# A nanobody against a tetratricopeptide repeat protein

The surface this nanobody covers belongs to a tetratricopeptide repeat protein from the PVC group of bacteria, possibly a single domain of it. Several helices and their connecting loops form the site, which mixes hydrophobic side chains with lysines and acidic residues.

Target sequence: MTPAELKQSALKDARPPAGLGEAALALWYLKKGDWDKSHAIAQDLHDAHGAWIHGLLHLIEGDLSNARYWFAEAGRPPVKPAQAEALWDEIATVVLA

Starting nanobody: QVQLVESGGGLVQPGGSLRLSCAASGFLLNWFRMSWVRQAPGEGFEWVSSIRGEGITEDGDSAKGRFTTSRDDAKNTLYLQMSNLQPEDTGVYYCATTGRPSLDLEGASWGQGTQVTVSS

Structures and binding outcomes here are all computed predictions, and none is a measurement. Numbering is sequential along each chain, with no antibody scheme applied. Each trial edits the best nanobody so far, called the incumbent, and is compared with it.

At the start, the binder's CDR1 lies across target Ile60, Glu61 and their surroundings. CDR2 sits by target Leu11 and Lys32, and CDR3 runs along target Asp34, Trp35 and Asp36.

## CDR3 and the CDR2 edge

Trial 1 changes leucine 105 to arginine, and in silico, affinity declines relative to the incumbent. This CDR3 leucine has no steady contact with the target, yet the variant cannot be placed with confidence. No lost contact explains that, though a long, charged side chain might disturb the loop itself. The edit is dropped.

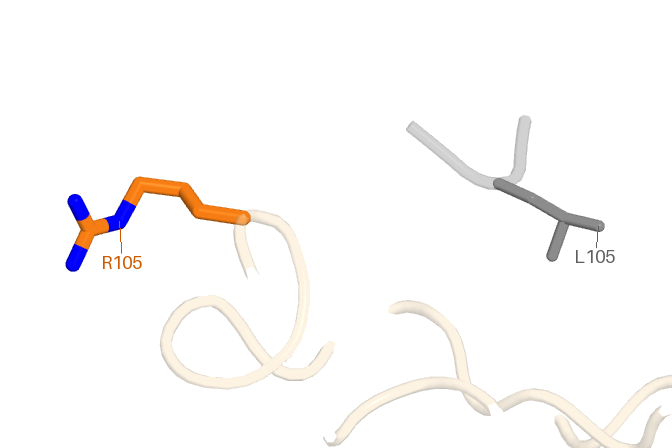
Leucine 105 to arginine on the earlier design's pose, with the old side chain gray, the new one orange, and no target residue (blue in these close-ups) near enough to draw. Throughout, dashed lines are the polar contacts of just the one model drawn; some don't hold up in repeat predictions, and the text doesn't count them.

Trial 2 changes arginine 52 to tyrosine. With the incumbent as the baseline, this sharply lowers predicted affinity. The CDR2 arginine sits near target Lys32, so removing its positive charge should ease repulsion. The variant nevertheless has no reliable pose, a result the contacts do not explain, and the starting design stays.

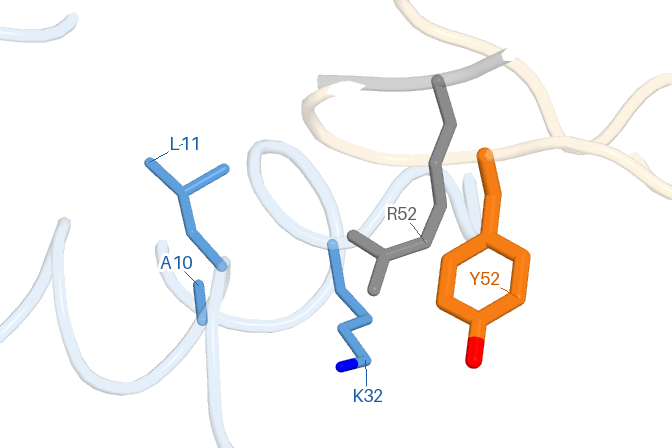
Arginine 52 to tyrosine, with target Ala10, Leu11 and Lys32.

Trial 3 combines leucine 29 to phenylalanine, arginine 52 to tyrosine and alanine 108 to glycine. The modelled variant may well bind more tightly than the incumbent. Tyr52 now rests against target Lys32, where a ring can lie along the lysine's hydrocarbon stem without repelling its charge. Phe29 in CDR1, like the leucine before it, makes no steady target contact, and Gly108 in CDR3 only grazes target Asp36.

The interface also shifts elsewhere. Binder Arg33 gains a backbone hydrogen bond with target Gly33 and a salt bridge with target Asp34. Binder Asn30 and Gly99 lose their hydrogen bonds to target Glu85 and Trp35, respectively, and binder Ile56 stops packing on target Leu11. Since the tyrosine fares badly alone, its value appears to depend on one or both companion edits. All three are carried forward.

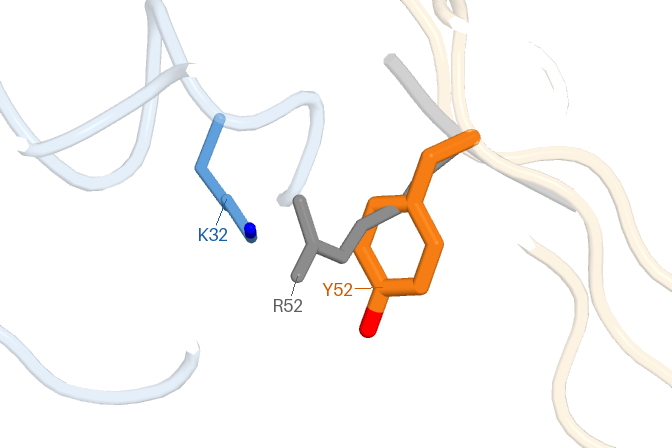
Arginine 52 to tyrosine beside target Lys32, with the earlier binder laid onto the variant's pose.

## CDR1 around target Ile60

Trial 4 changes leucine 28 to methionine, tryptophan 31 to asparagine and glutamate 54 to tryptophan. Per the model, the set probably lowers affinity a great deal, and no dependable pose emerges. In the incumbent, Leu28 packs on target Ile60 and Pro81, while Glu54 in CDR2 touches target Leu11. Trp31 lies among target Leu30, Lys31, Ile60, Ala84, Glu85 and Trp88. A small, polar asparagine could hardly fill that space, making it a likely but unisolated cause. None of the edits is kept.

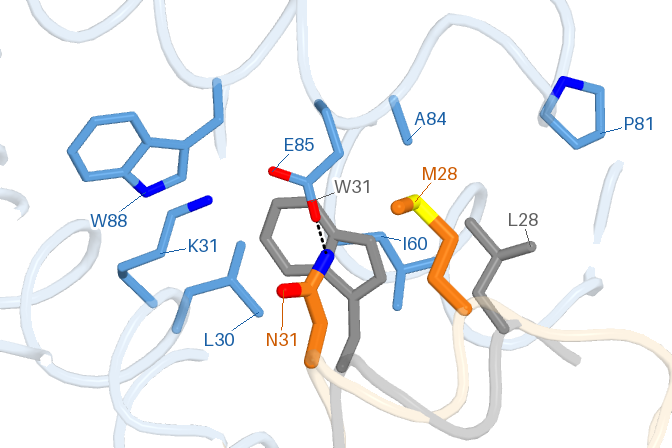
Tryptophan 31 to asparagine and leucine 28 to methionine, with target residues including Leu30, Ile60, Pro81 and Trp88.

Trial 5 changes leucine 28 to lysine, and predicted recognition of the target is poorer. The lysine retains both the backbone hydrogen bond with target Ile60 and the packing on Ile60 and Pro81. A flexible, charged chain presumably suits these nonpolar neighbors less well, even while touching them. Leucine stays.

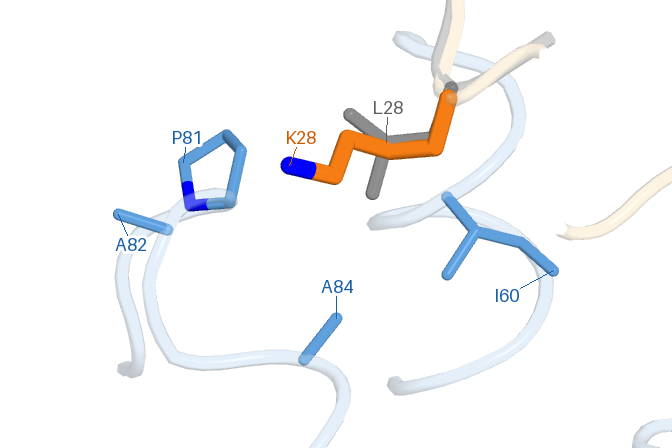
Leucine 28 to lysine, with target Ile60, Pro81, Ala82 and Ala84.

## The CDR3 backbone

Trial 6 changes glycine 107 to proline, and computed affinity is on par with the incumbent's. The glycine only brushes target Asp36, and the proline has no lasting contact. The loop seems to tolerate a stiffer backbone here without profiting from it, so glycine is retained.

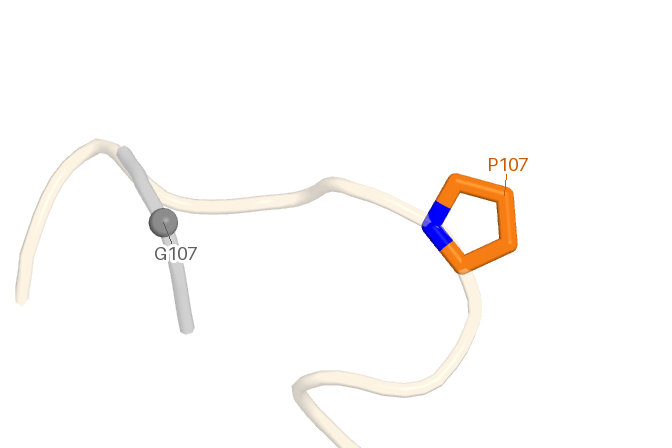
Glycine 107 to proline, with the earlier binder laid onto the variant's pose and no target residue near enough to draw.

Trial 7 changes proline 101 to glycine. Against the incumbent, this raises predicted affinity. Although Pro101 packs on target Asp34 in the starting design, it has no steady contact in the incumbent, and the glycine makes none either. The contacts thus leave the gain unexplained, though a freer backbone may let CDR3 settle more comfortably. Gly101 is carried forward.

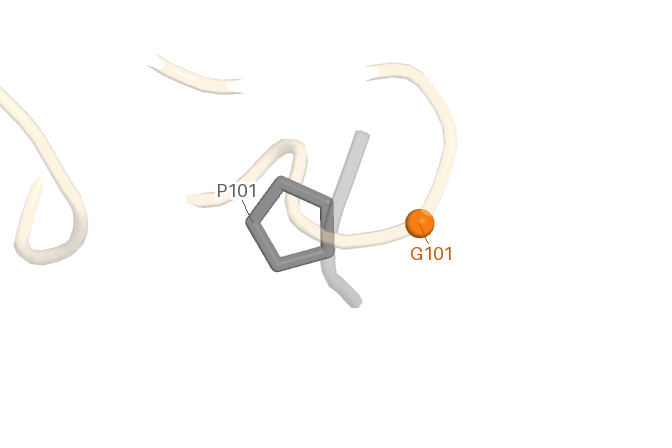
Proline 101 to glycine, with no target residue near enough to draw.

## The aromatic positions of CDR1 and CDR2

Trial 8 combines phenylalanine 27 to valine, asparagine 30 to isoleucine and tyrosine 52 to lysine. The variant is expected to bind far less tightly than the incumbent, and its placement is uncertain. The edits remove the rings that lie against target Glu61 and Lys32, along with an asparagine that just reaches target Glu85. Lost packing and a renewed positive charge near Lys32 could both matter. The set is discarded.

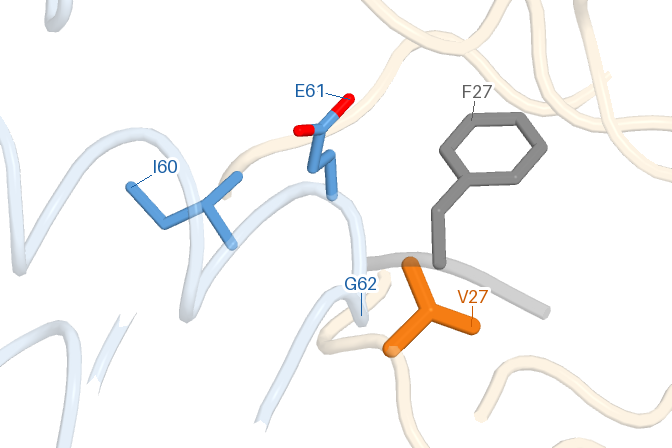
Phenylalanine 27 to valine, with target Ile60, Glu61 and Gly62.

Trial 9 changes arginine 33 to proline, tyrosine 52 to arginine and serine 102 to aspartate. The model points to a steep loss of affinity and gives no trustworthy pose. Proline in CDR1 cannot reproduce Arg33's salt bridge with target Asp34, and its backbone restrictions may upset the hydrogen bond with target Gly33. Arg52 restores a positive charge at the position facing target Lys32, while Ser102 in CDR3 has no steady contact to lose. The effects cannot be separated, and the incumbent stands.

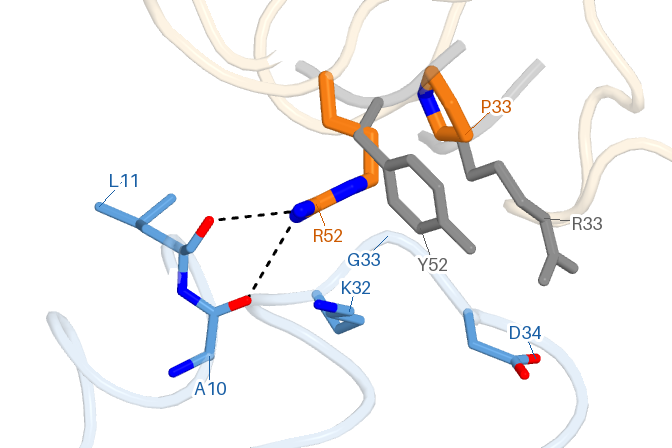
Arginine 33 to proline and tyrosine 52 to arginine, with target Ala10, Leu11, Lys32, Gly33 and Asp34.

Trial 10 changes phenylalanine 27 to isoleucine, asparagine 30 to valine and phenylalanine 32 to leucine. Predicted recognition is much poorer, with no settled binding geometry. In the incumbent, Phe32 packs on target Trp35, Ile60 and Glu61, and Phe27 also covers Glu61. The replacements are hydrophobic but lack broad, flat faces, so shape may matter here, although the loss of Asn30 could contribute. None is adopted.

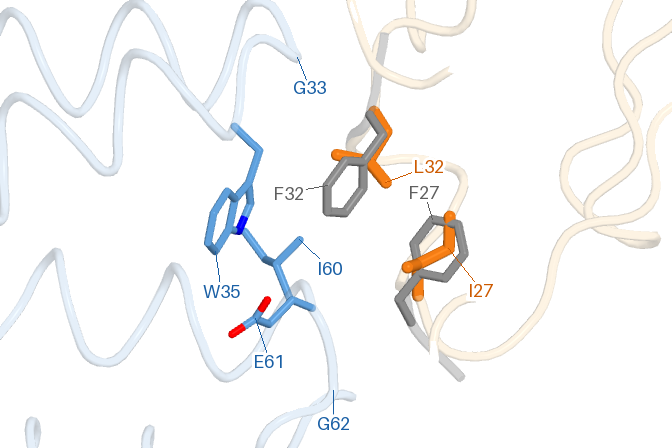
Phenylalanine 32 to leucine and phenylalanine 27 to isoleucine, with target Gly33, Trp35, Ile60, Glu61 and Gly62.

Trial 11 changes only tyrosine 52 to lysine, and in silico, affinity falls far below the incumbent's. The new lysine still packs on target Lys32 but brings like charges together, and binder Arg33 loses its packing on target Asp34. Repulsion is a plausible cause in this background, though trial 2 shows that removing the charge is not sufficient by itself. Tyrosine stays.

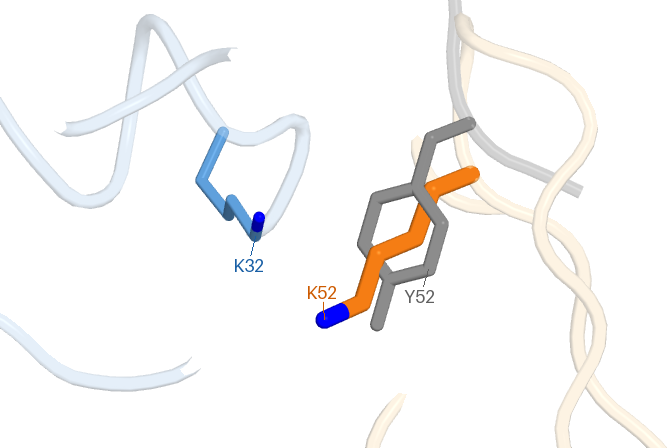
Tyrosine 52 to lysine, beside target Lys32.

Trial 12 changes phenylalanine 27 to tyrosine, which keeps predicted affinity at about the incumbent's baseline. Both rings pack on target Glu61, and the added hydroxyl finds no new partner. The position appears to accept either ring, and phenylalanine is retained.

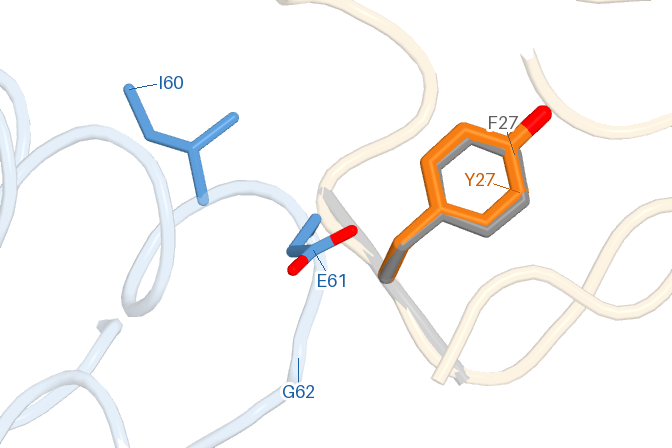
Phenylalanine 27 to tyrosine, with target Ile60, Glu61 and Gly62.

Trial 13 changes tryptophan 31 to phenylalanine. By prediction, this variant may well bind far less tightly than the incumbent, and it has no convincing pose. Phenylalanine remains aromatic but is smaller, and probably cannot span the hollow lined by target Leu30, Ile60 and Trp88. This single edit suggests that the full tryptophan ring system matters, consistent with trial 4. Trp31 stays.

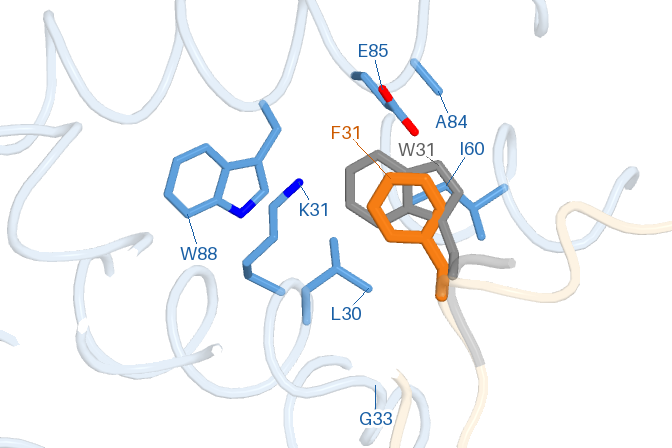
Tryptophan 31 to phenylalanine, with target residues including Leu30, Lys31, Ile60, Glu85 and Trp88.

## Around target Pro81, Glu61 and Asp36

Trial 14 combines leucine 28 to glutamine, tyrosine 52 to arginine and glycine 108 to aspartate. Per the model, affinity probably drops steeply, and the complex is poorly defined. The edits put a polar group at the position facing target Ile60 and Pro81, a positive charge near target Lys32, and a negative charge near target Asp36. Any of these could be unfavorable, and all are dropped.

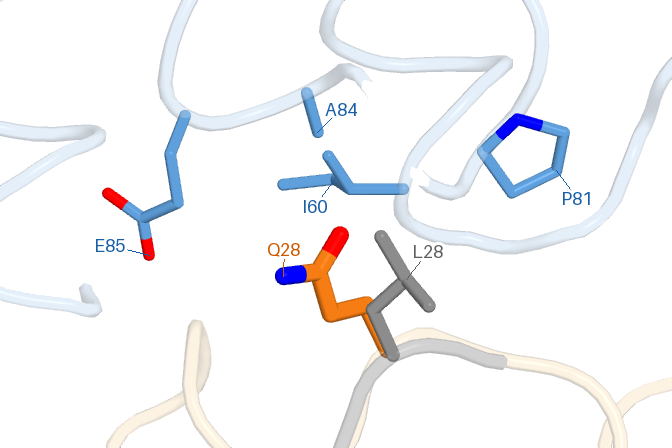
Leucine 28 to glutamine on the earlier design's pose, with target Ile60, Pro81, Ala84 and Glu85.

Trial 15 changes leucine 28 to isoleucine, and modelled recognition is much poorer. The backbone hydrogen bond with target Ile60 survives, as does packing on Ile60 and Pro81, so the contacts do not account for so large a loss. Isoleucine is similarly hydrophobic but branches closer to the backbone, which suggests that leucine's particular shape matters. Leucine is kept.

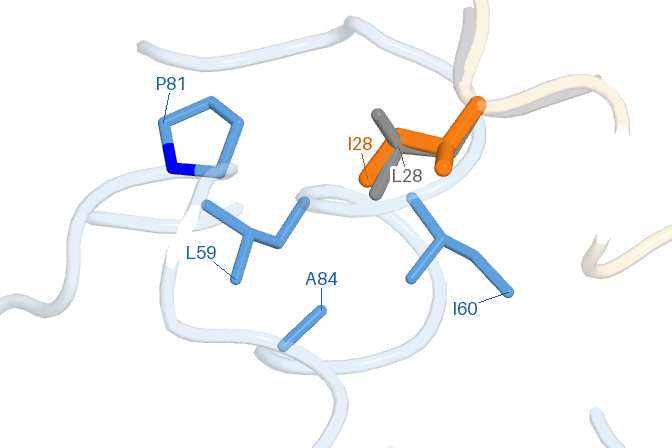
Leucine 28 to isoleucine, with target Leu59, Ile60, Pro81 and Ala84.

Trial 16 changes glycine 26 to tryptophan, and computed affinity declines relative to the incumbent. Either residue only skims target Glu61 and Gly62, so the large ring adds no real packing. It may instead restrict a CDR1 backbone that benefits from glycine's freedom. The edit is not kept.

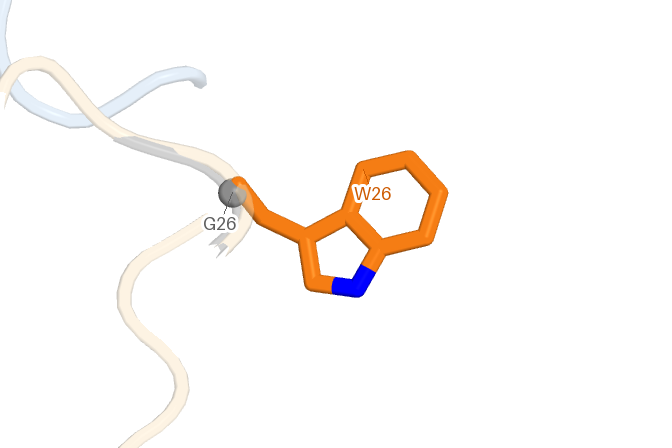
Glycine 26 to tryptophan, with no target residue near enough to draw.

Trial 17 changes threonine 98 to isoleucine. With the incumbent as the baseline, predicted affinity rises. This CDR3 position makes only glancing contact with target Asp36 before and after, so no new interaction explains the gain. Isoleucine keeps threonine's branching while replacing its hydroxyl with hydrocarbon, which may improve packing at the loop's base. Ile98 is carried forward.

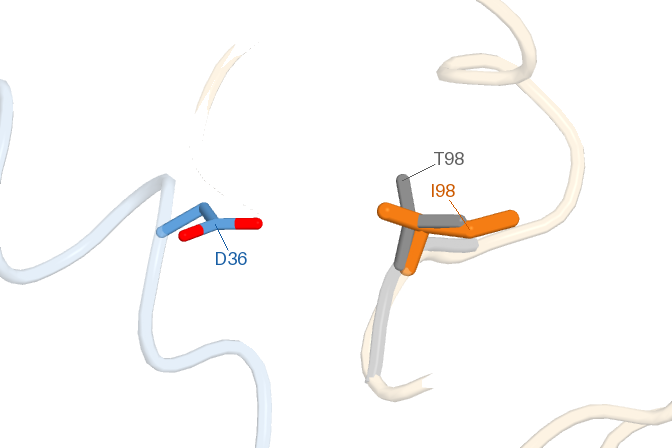
Threonine 98 to isoleucine, beside target Asp36.

Trial 18 changes leucine 28 to histidine, and the variant is predicted to bind far less tightly than the incumbent. Histidine keeps the contacts with target Ile60 and Pro81 and adds a hydrogen bond to the Pro81 backbone. Binder Arg33 also gains a salt bridge with target Asp36. However, binder Trp31 and Arg33 lose packing on target Ala84 and Gly33, respectively, and binder Gln1 loses a backbone hydrogen bond with target Gly62. The flat, polar ring seems to seat CDR1 less well despite the new bonds. Leucine stays.

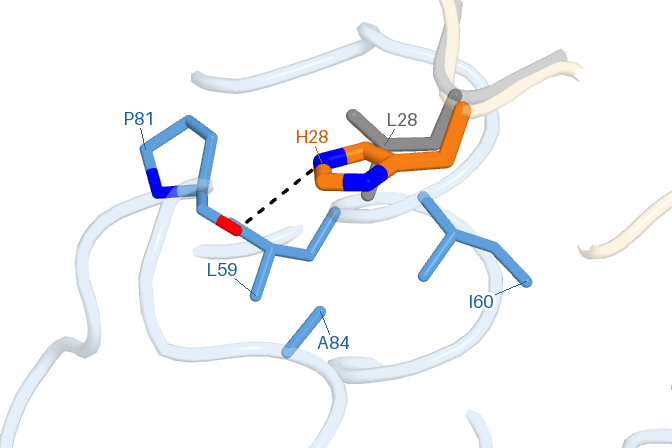
Leucine 28 to histidine, with target Leu59, Ile60, Pro81 and Ala84.

Trial 19 changes isoleucine 56 to valine, isoleucine 98 to arginine and glycine 107 to phenylalanine. The model indicates a large fall in affinity. Arg98 packs on target Trp35 and forms salt bridges with target Asp36 and Glu61, while binder Gly99 gains a hydrogen bond to Asp36. Val56 and Phe107 lose the faint contacts their predecessors make with target Leu11 and Asp36, respectively. Binder Gln1 again loses its bond with target Gly62, and binder Arg33 its packing on target Gly33. The new charge pairs may not repay these losses, but no single edit can be blamed. The incumbent stands.

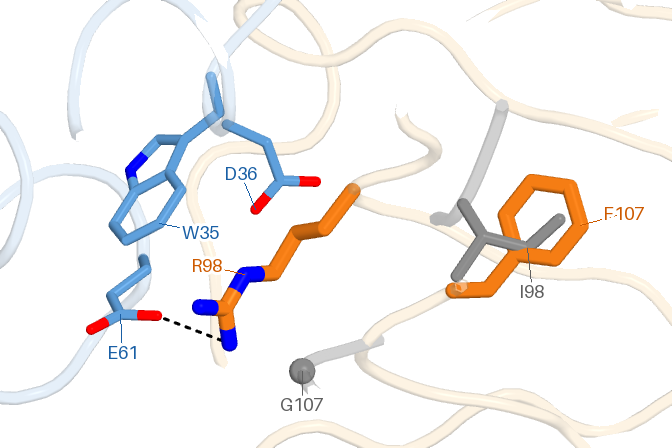
Isoleucine 98 to arginine and glycine 107 to phenylalanine, with the earlier binder laid onto the variant's pose and target Trp35, Asp36 and Glu61 drawn.

## The interface as a whole

The best design is the trial 17 variant, which carries Phe29, Tyr52, Ile98, Gly101 and Gly108. Its predicted binding is far better than the starting nanobody's, and its interface is modelled with confidence.

Final nanobody: QVQLVESGGGLVQPGGSLRLSCAASGFLFNWFRMSWVRQAPGEGFEWVSSIYGEGITEDGDSAKGRFTTSRDDAKNTLYLQMSNLQPEDTGVYYCATIGRGSLDLEGGSWGQGTQVTVSS

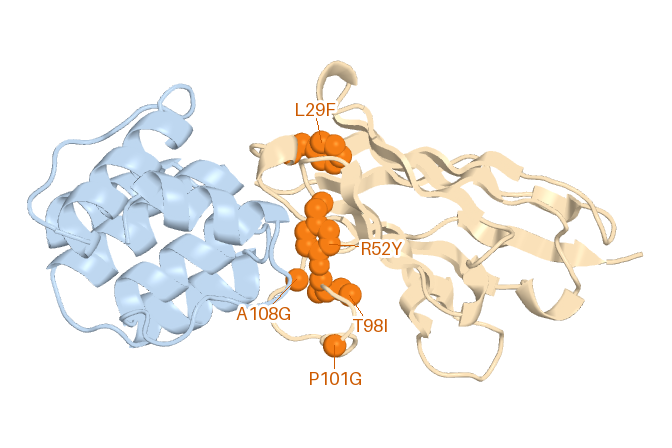
The final complex, with the target pale blue, the binder pale orange and side chains that differ from the start as orange spheres.

The predictions favor an interface carried by the binder's CDR1. Position 31 calls for tryptophan in the hollow around target Leu30, Ile60 and Trp88, and position 28 for leucine against target Ile60 and Pro81. Position 27 takes phenylalanine or tyrosine over target Glu61. Phe32 against target Trp35 and Arg33 paired with target Asp34 look worth preserving, though neither is edited alone.

Beyond CDR1, binder Gln1 meets target Gly62 and Asp63, and tyrosine is favored at position 52 against target Lys32 when Phe29 and Gly108 accompany it. In CDR3, the predictions prefer isoleucine at 98 and glycine at 101, probably for their effects on the loop itself.

The predictions argue against shrinking Trp31, replacing Leu28 even with its isomer, returning a positive charge to position 52, adding bulk at 26 or placing arginine at 105. They also caution against accepting extra hydrogen bonds or salt bridges at the expense of CDR1's existing packing.